# Fitting an antibody Fv to a TrmB N-terminal domain

This site posed a problem of mixed chemistry. Its hydrophobic patches lay among lysines, arginine and glutamates, so a binder side chain could either pair with a charge or pack against the carbon around it. The target was a transcription regulator TrmB N-terminal domain-containing protein from a Thermoprotei archaeon.

Target sequence: MGEKSMTIPTDENKNKRDIDKLQLIKCIYNLNDLDIKVYKALTELRGATVKELAEKLNYSRSSIQKSLYKLISHKLVERKKILGKRNYKYLYYPLPFTISPEIKKAAKEILGIEL

Starting Fv: VH: QVQLQQSGPGLVKPSGTLSLTCAVSGASLTIFSFYSWVRQSPGRGLEWIGGIDYDGNPDYSPSLKSRVTMSVDQPKNQFSLHLTSVTAADTAVYYCARTEASTDYWGQGTLVTVSS VL: DIQLTQSPSSLSVSVGDRVTITCRASQAISYALAWYQQKPGKAPKLLLYAAIRLASGVPSRFSGSGSGTDFTLTISSLQPEDFATYYCQHYYTLSFFGGGTKVEIK

Structure prediction before any mutation:
């Protein structure tokens, strides 16, 4: 049952070793590429609405919202109601990305990956 | 206890290149952080120069874009600023910064003087 | 470019005073605004981001409000360590800082 599609780094591409950290983190939190892009964008924007994320990343609002729900379920993002003219909307914030010391140690000892 | 330590020459001749490096300790560079340079002078206050992510994708201030480059050295845990064709107007204190989800970290500042 | 205008440029105040500093953007910037504190010879320190959200470790006497074009930083009861210069910064399209507000002892 180990049919996970992971990119294996090669000696010709040093950036692939850094991508191994990303792939491990994605597995730990069950995140896809869009989820990572959304979290990075929230950090760069220091908070954003669904509309702002969709415009910055060139994705549909529904795809962005699905990603935000997943990130919230992992406590990587939270939201706050903010007042609009006649309705409210949500402002989404990134939360600190924390990996437990046990997982960091295991990643280093077993996989040689420094998280 | 993330710390940012700046290095680079404090005196640059006109028309030369200003080069600064920011070394990060207490944490690795990550895809979840954004890295930036800001400068400050008495006449202009704080001025954002540009930012760069872990993968080396930069954004630069429009006023400096033609003269500025930034880079990330992931193995050395460092990021750098280069500003070409400097004049006296580029004399300032230069800061590096690391932005995280709910806080940021700043280097100690480097006074760079452009003088013949 | 989106300009930020801070007012006032300086304040003379006493410990315990309520301090209010404003920042106005030349165009709407949603909530994409941060507030920084800076003391002489030191790097800026993040106080608030997203206009209203306190940065980690910042005391609750600091608060932010506003959206769009008009933003306010409030210090509910000024402490001796709060004498400093305060800057707003937007990051809506690229990034720009306001001119600063110096808060000094009366």
């Amino acid at each position: 049952m180990g049919e996970k599609s992971m990119t294996i780094p090669t000696d010709e591409n040093k950036n692939k070793r850094d991508i191994d950290k990303l792939q491990l983190i994605k597995c730990i939190y069950n995140l896809n590429d869009l989820d990572i892009k959304v979290y990075k964008a929230l950090t760069e924007l220091r908070g954003a609405t669904v509309k702002e994320l969709a415009e910055k990343l060139n994705y549909s609002r529904s795809s962005i919202q699905k990603s935000l729900y997943k990130l919230i379920s992992h406590k990587l993002v939270e939201r706050k109601k903010i007042l609009g003219k006649r309705n409210y909307k949500y402002l989404y914030y990134p939360l600190p990305f924390t990996i437990s010391p046990e997982i960091k140690k295991a990643a280093k000892e077993i996989l040689g990956i420094e998280l | 206890q993330v710390q940012l330590q700046q290095s680079g020459p404090g005196l640059v001749k006109p028309s030369g290149t200003l080069s600064l490096t920011c070394a990060v300790s207490g944490a690795s560079l990550t895809i979840f952080s954004f890295y930036s340079w800001v400068r400050q002078s008495p006449g202009r206050g704080l001025e954002w120069i540009g930012g760069i992510d872990y993968d080396g994708n930069p954004d630069y201030s429009p006023s400096l874009k033609s003269r500025v480059t930034m880079s990330v050295d992931q193995p050395k845990n460092q990021f750098s600023l280069h500003l070409t064709s400097v004049t006296a107007a580029d004399t300032a204190v230069y800061y590096c910064a690391r932005t995280e989800a709910s806080t940021d970290y700043w280097g100690q500042g480097t006074l760079v003087t452009v003088s013949s | 470019d989106i300009q930020l205008t801070q007012s006032p440029s300086s304040l003379s105040v006493s410990v315990g005073d309520r301090v209010t500093i404003t920042c106005r953007a030349s165009q709407a910037i949603s909530y994409a605004l941060a507030w920084y504190q800076q003391k002489p010879g030191k790097a800026p320190k993040l106080l608030l981001y997203a206009a209203i959200r306190l940065a980690s470790g910042v005391p609750s006497r600091f608060s932010g409000s506003g959206s769009g074009t008009d933003f306010t930083l409030t210090i509910s009861s000024l402490q001796p360590e709060d004498f400093a210069t305060y800057y707003c910064q937007h990051y809506y399209t690229l990034s720009f800082f306001g001119g600063g507000t110096k808060v000094e002892i009366k």

All structures and binding effects here were computed, and none was measured in a lab. HC and LC mark the binder's heavy and light chains, numbered sequentially, and residues without a chain label belong to the target. Each mutant was compared with the template, the best design up to that point.

## The light chain against the strands and R46

The first substitution was LC R53->I in CDR-L2, where the arginine had packed on E78 and Y93 and formed a salt bridge with E78. My guess from the modelling was that it strengthened binding, and it became the template. The isoleucine kept Y93 and traded E78 for packing on K80, while distant HC F32 gained contact with K40 and a backbone hydrogen bond to T43. Covering lysine's aliphatic stem was perhaps worth more than an exposed ion pair.

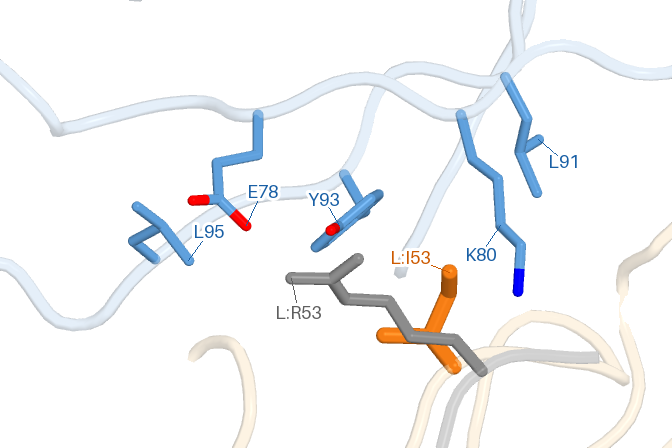
LC R53->I is shown with E78, K80 and Y93, with the old side chain gray, the new one orange and target residues blue. In every panel, a dashed line is a polar contact in that particular model; the description keeps to bonds found in a majority of the models.

Next came HC T103->A/LC Y49->L. The CDR-H3 threonine had only grazed R46, while the framework tyrosine lay against R46 and Y93. For this mutant, predicted affinity declined sharply. The alanine made no lasting contact, and the leucine kept R46 but lost Y93. I suspected the missing ring, since aromatics stack well with both arginine and tyrosine, but neither substitution was tested alone.

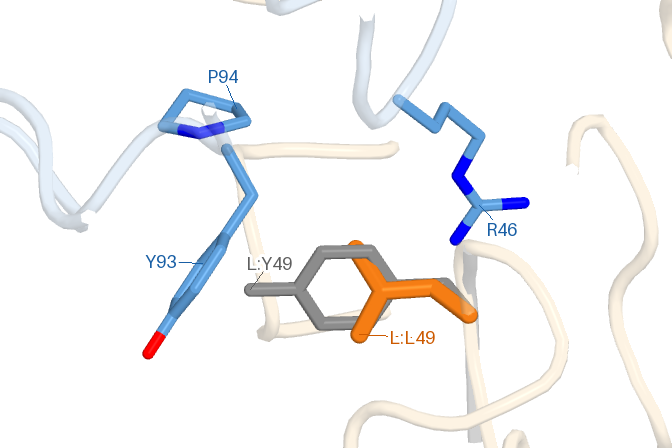
LC Y49->L is shown with R46, Y93 and P94.

LC Y31->R replaced a CDR-L1 ring that rested on the strand residues I82 and L91. In silico, it lowered affinity greatly. The arginine reached only I82, and a flexible, charged chain was probably a poor cover for this nonpolar patch.

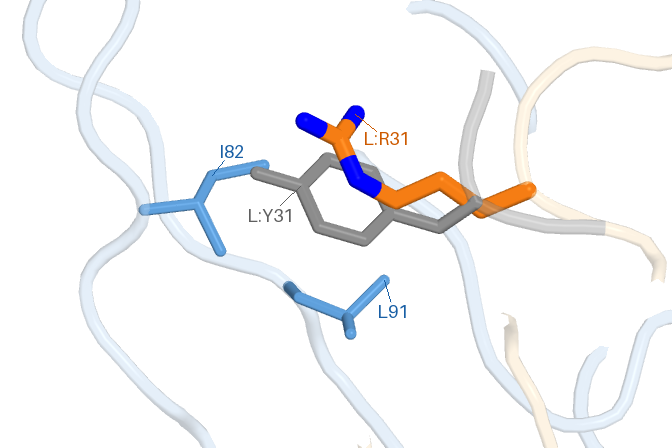
LC Y31->R is shown with I82 and L91.

LC Y31->W put a larger aromatic in place of the same tyrosine on I82 and L91. Scoring it suggested poorer binding, though the drop was smaller than with arginine. Tryptophan retained both partners, so the local contacts did not explain the loss. The patch may have been sensitive to ring shape.

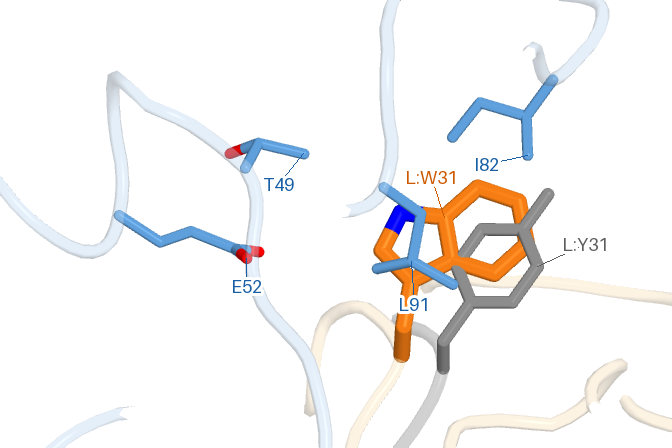
LC Y31->W is shown with T49, E52, I82 and L91.

In CDR-L3, LC Y91->K removed a tyrosine packed against L45 and R46. When introduced into the template, it impaired predicted binding. The lysine lost that packing and brought its positive charge close to R46, so repulsion probably added to the cost of losing the ring.

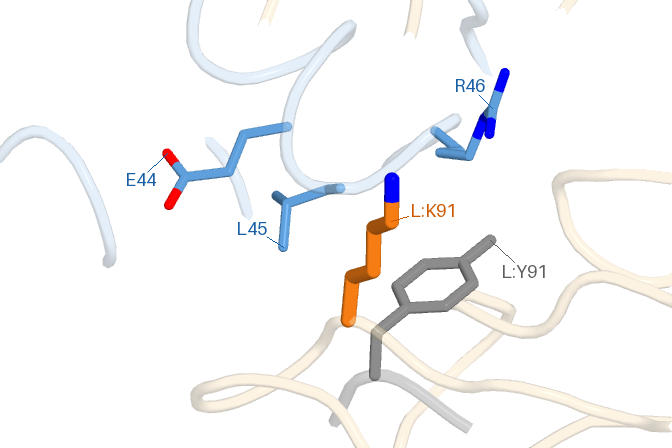
LC Y91->K is shown with E44, L45 and R46.

LC Y49->W/Y91->W enlarged both tyrosines touching R46, of which the first also met Y93 and the second L45. For this mutant, binding probably deteriorated a great deal. LC W49 added P94 to its contacts, but LC W91 lost L45, and HC T99 came away from R46. The two indoles may have crowded the arginine, though I could not divide the blame.

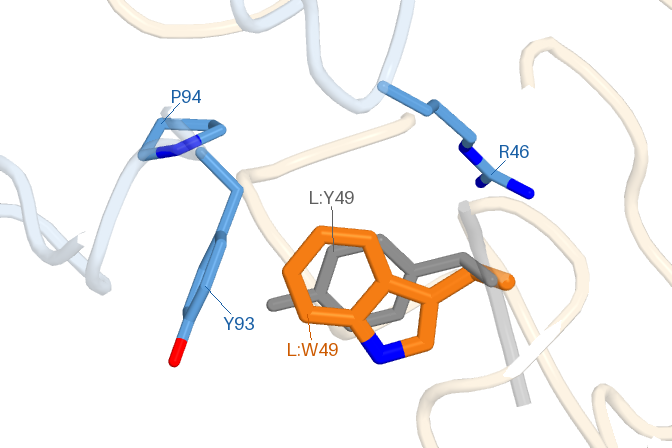
LC Y49->W is shown with R46, Y93 and P94.

## The loops facing the helices

HC Y54->D/LC S30->A changed a CDR-H2 tyrosine that brushed D18 and a CDR-L1 serine hydrogen-bonded to E52. My guess from the prediction was that the pair weakened binding. The aspartate formed a salt bridge with K40, while the alanine, lacking a hydroxyl, hardly touched E52. The new ion pair apparently did not make up for what was removed.

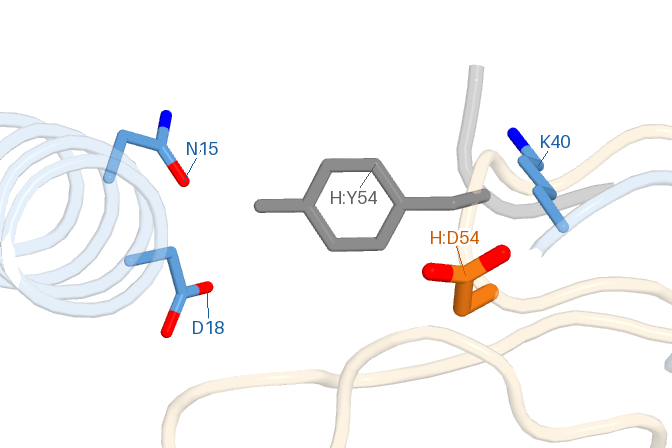
HC Y54->D is shown with N15, D18 and K40.

HC L29->R/F32->S altered CDR-H1. The leucine had no regular partner, whereas the phenylalanine sat among I36, Y39, K40 and F97, with its backbone bonded to T43. Computed affinity declined for this mutant. The arginine found no partner either, and the serine kept only Y39. Neighbouring HC I31 took up contacts with I36, Y39 and F97, but likely filled the space less well than the ring had. A cost from the arginine could not be excluded.

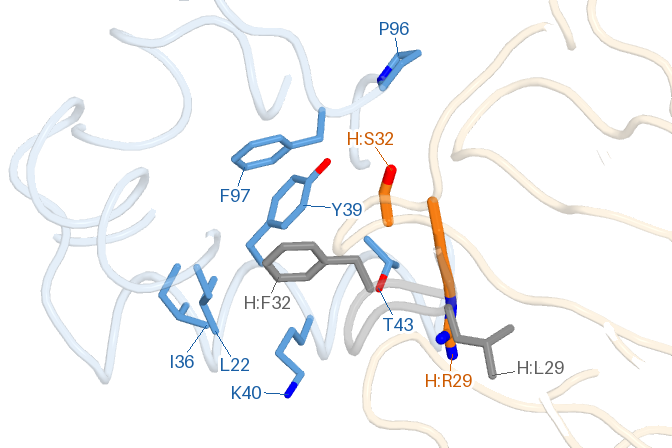
HC L29->R/F32->S is shown with target residues including I36, Y39, K40, T43 and F97.

## CDR-H3 and the proline-containing loop

HC E100->D/S102->N replaced a glutamate with no steady target contact and a serine that lightly touched R46, P94 and P96. In silico, the pair raised affinity, and this mutant became the template, still carrying LC R53->I. The asparagine packed on P96, and the aspartate just reached R46. A snugger fit on the proline and a negative charge near the arginine were both plausible reasons, and no mutant separated them.

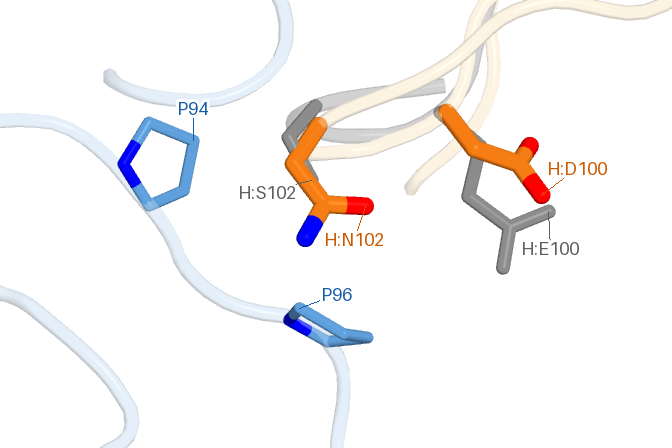
HC E100->D/S102->N is shown with P94 and P96.

## The strand face and the R46 region

LC Y31->V/I53->K changed the tyrosine on I82 and L91 along with the isoleucine on K80 and Y93. Scoring suggested much poorer binding. The valine held only L91, and the lysine kept Y93 but left K80 for a salt bridge with E78. The whole Fv also shifted, with HC D53 and HC D55 pairing with K40. I inferred that these ion pairs could not replace the lost packing, although the movement made the cause hard to localize.

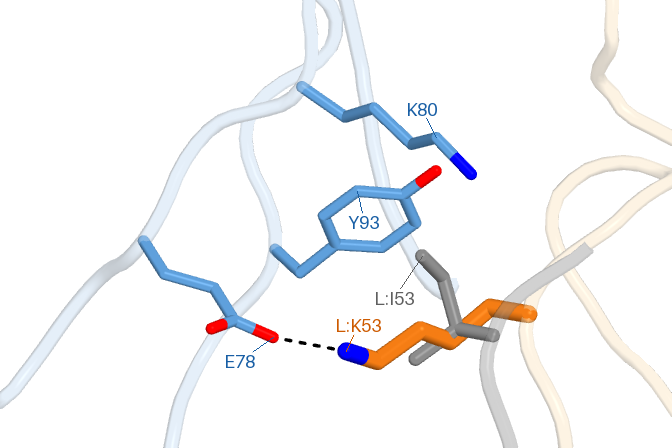
LC I53->K is shown with E78, K80 and Y93.

LC I52->D put an acid in CDR-L2 where isoleucine had packed on K80 and L91. In the model, introducing it impaired binding. The aspartate made a salt bridge with K80 but gave up L91. Stripping water from a carboxylate is costly, which may have offset the attraction.

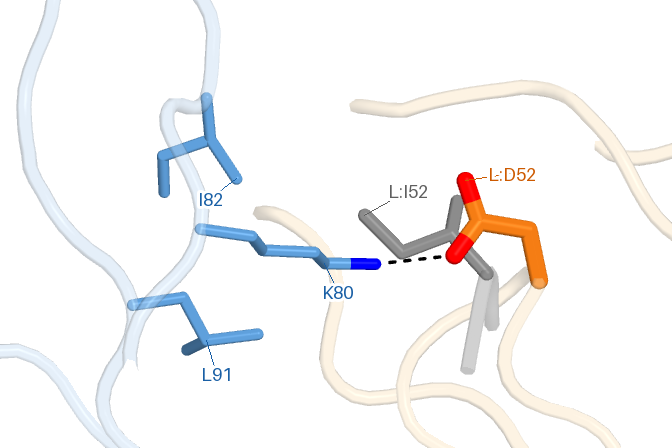
LC I52->D is shown with K80, I82 and L91.

HC T99->S/LC Y91->V shrank two residues that packed on R46, the tyrosine also contacting L45. For this mutant, binding probably deteriorated. The serine only skimmed T43 and R46, and the valine kept L45 alone. HC D104 gained a salt bridge with R46, but that seemed a poor substitute for packing around the arginine.

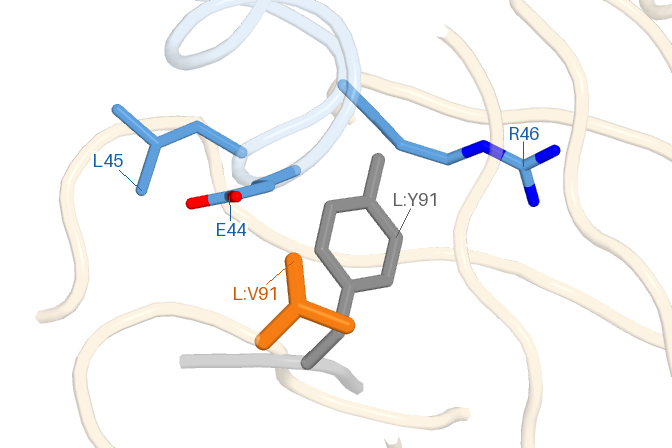
LC Y91->V is shown with E44, L45 and R46.

LC Y31->H/I52->F changed neighbours that shared L91, with the tyrosine also on I82 and the isoleucine on K80. My guess, going by the calculation, was that binding weakened. The histidine touched only I82, while the phenylalanine spanned K80, I82 and L91. The smaller, more polar ring at LC 31 may have been responsible, but the phenylalanine could also have fitted badly despite its wider reach.

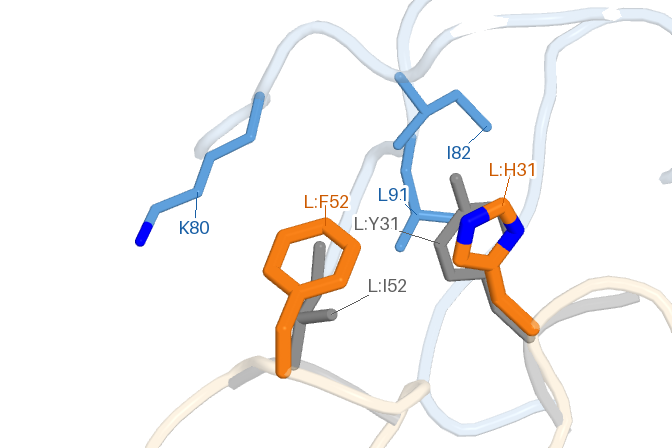
LC Y31->H/I52->F is shown with K80, I82 and L91.

LC I52->P exchanged that isoleucine on K80 and L91 for a rigid ring. Predicted affinity declined. Proline kept both partners, and nearby LC Y31 and LC I53 even gained K89 and L91 respectively, so contacts offered no explanation. A constrained CDR-L2 backbone was one possibility.

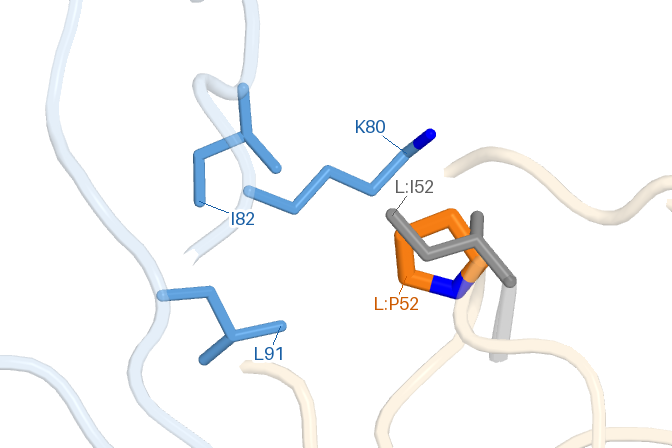
LC I52->P is shown with K80, I82 and L91.

## CDR-H3 beside P96 and R46

HC N102->Y replaced the asparagine resting on P96. In silico, it lowered affinity steeply. The tyrosine packed on L95 and P96, but HC A101 lost L95, HC F32 lost F97, and HC Y54 lost its hydrogen bond to D18. Aromatics often suit proline, but this one probably displaced the surrounding heavy-chain contacts.

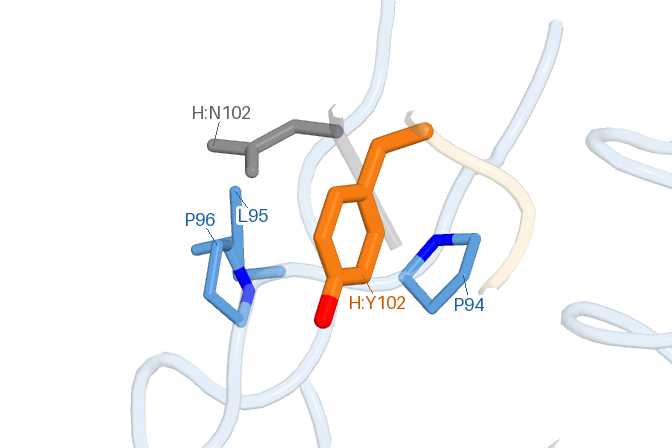
HC N102->Y is shown with P94, L95 and P96.

HC T99->F swapped the threonine packed on R46 for a bulky ring. Scoring suggested roughly unchanged binding, and the template stayed. The phenylalanine made only glancing contact with R46, while LC Y91 gained a hydrogen bond to the R46 backbone and LC I53 reached L91. Either those gains compensated or the threonine's packing had mattered little.

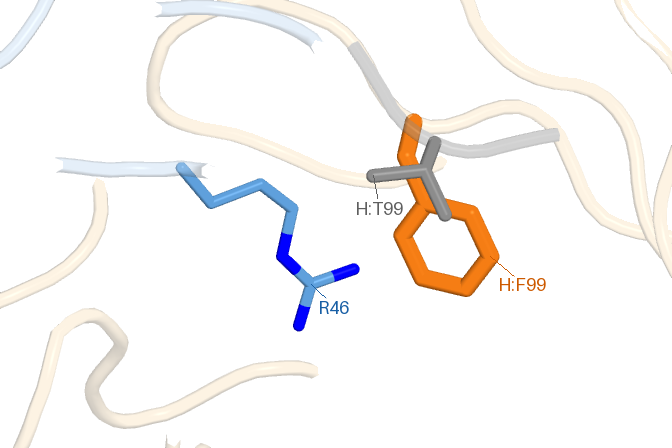
HC T99->F is shown with R46.

## The resulting Fv and the target's preferences

The best design carried LC R53->I and HC E100->D/S102->N. It was predicted to bind far better than the starting Fv, although confidence in its interface was only moderate.

Final Fv: VH: QVQLQQSGPGLVKPSGTLSLTCAVSGASLTIFSFYSWVRQSPGRGLEWIGGIDYDGNPDYSPSLKSRVTMSVDQPKNQFSLHLTSVTAADTAVYYCARTDANTDYWGQGTLVTVSS VL: DIQLTQSPSSLSVSVGDRVTITCRASQAISYALAWYQQKPGKAPKLLLYAAIILASGVPSRFSGSGSGTDFTLTISSLQPEDFATYYCQHYYTLSFFGGGTKVEIK

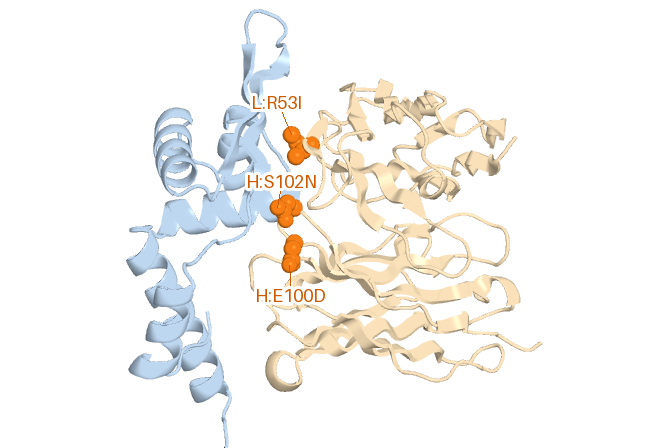
The whole final complex is shown with the target pale blue, the binder pale orange and the side chains that differ from the start as orange spheres.

On the strand face formed by K80, I82, L91 and Y93, the predictions favored hydrophobic cover, with tyrosine at LC 31 and isoleucines at LC 52 and LC 53. Around R46 they favored keeping the tyrosines at LC 49 and LC 91, while HC 99 accepted threonine or phenylalanine.

Mostly on the evidence of paired substitutions, they also favored phenylalanine at HC 32 among I36, Y39, K40 and F97, and aspartate at HC 100 together with a compact asparagine at HC 102 against P96. LC S30 and HC Y54 appeared worth keeping as hydrogen-bond partners for E52 and D18.

The predictions argued against trading packing for salt bridges, placing a positive charge at LC 31 or LC 91, and putting proline at LC 52. They also disfavored tryptophan in place of the light-chain interface tyrosines, and tyrosine at HC 102, even where the larger ring touched more of the target.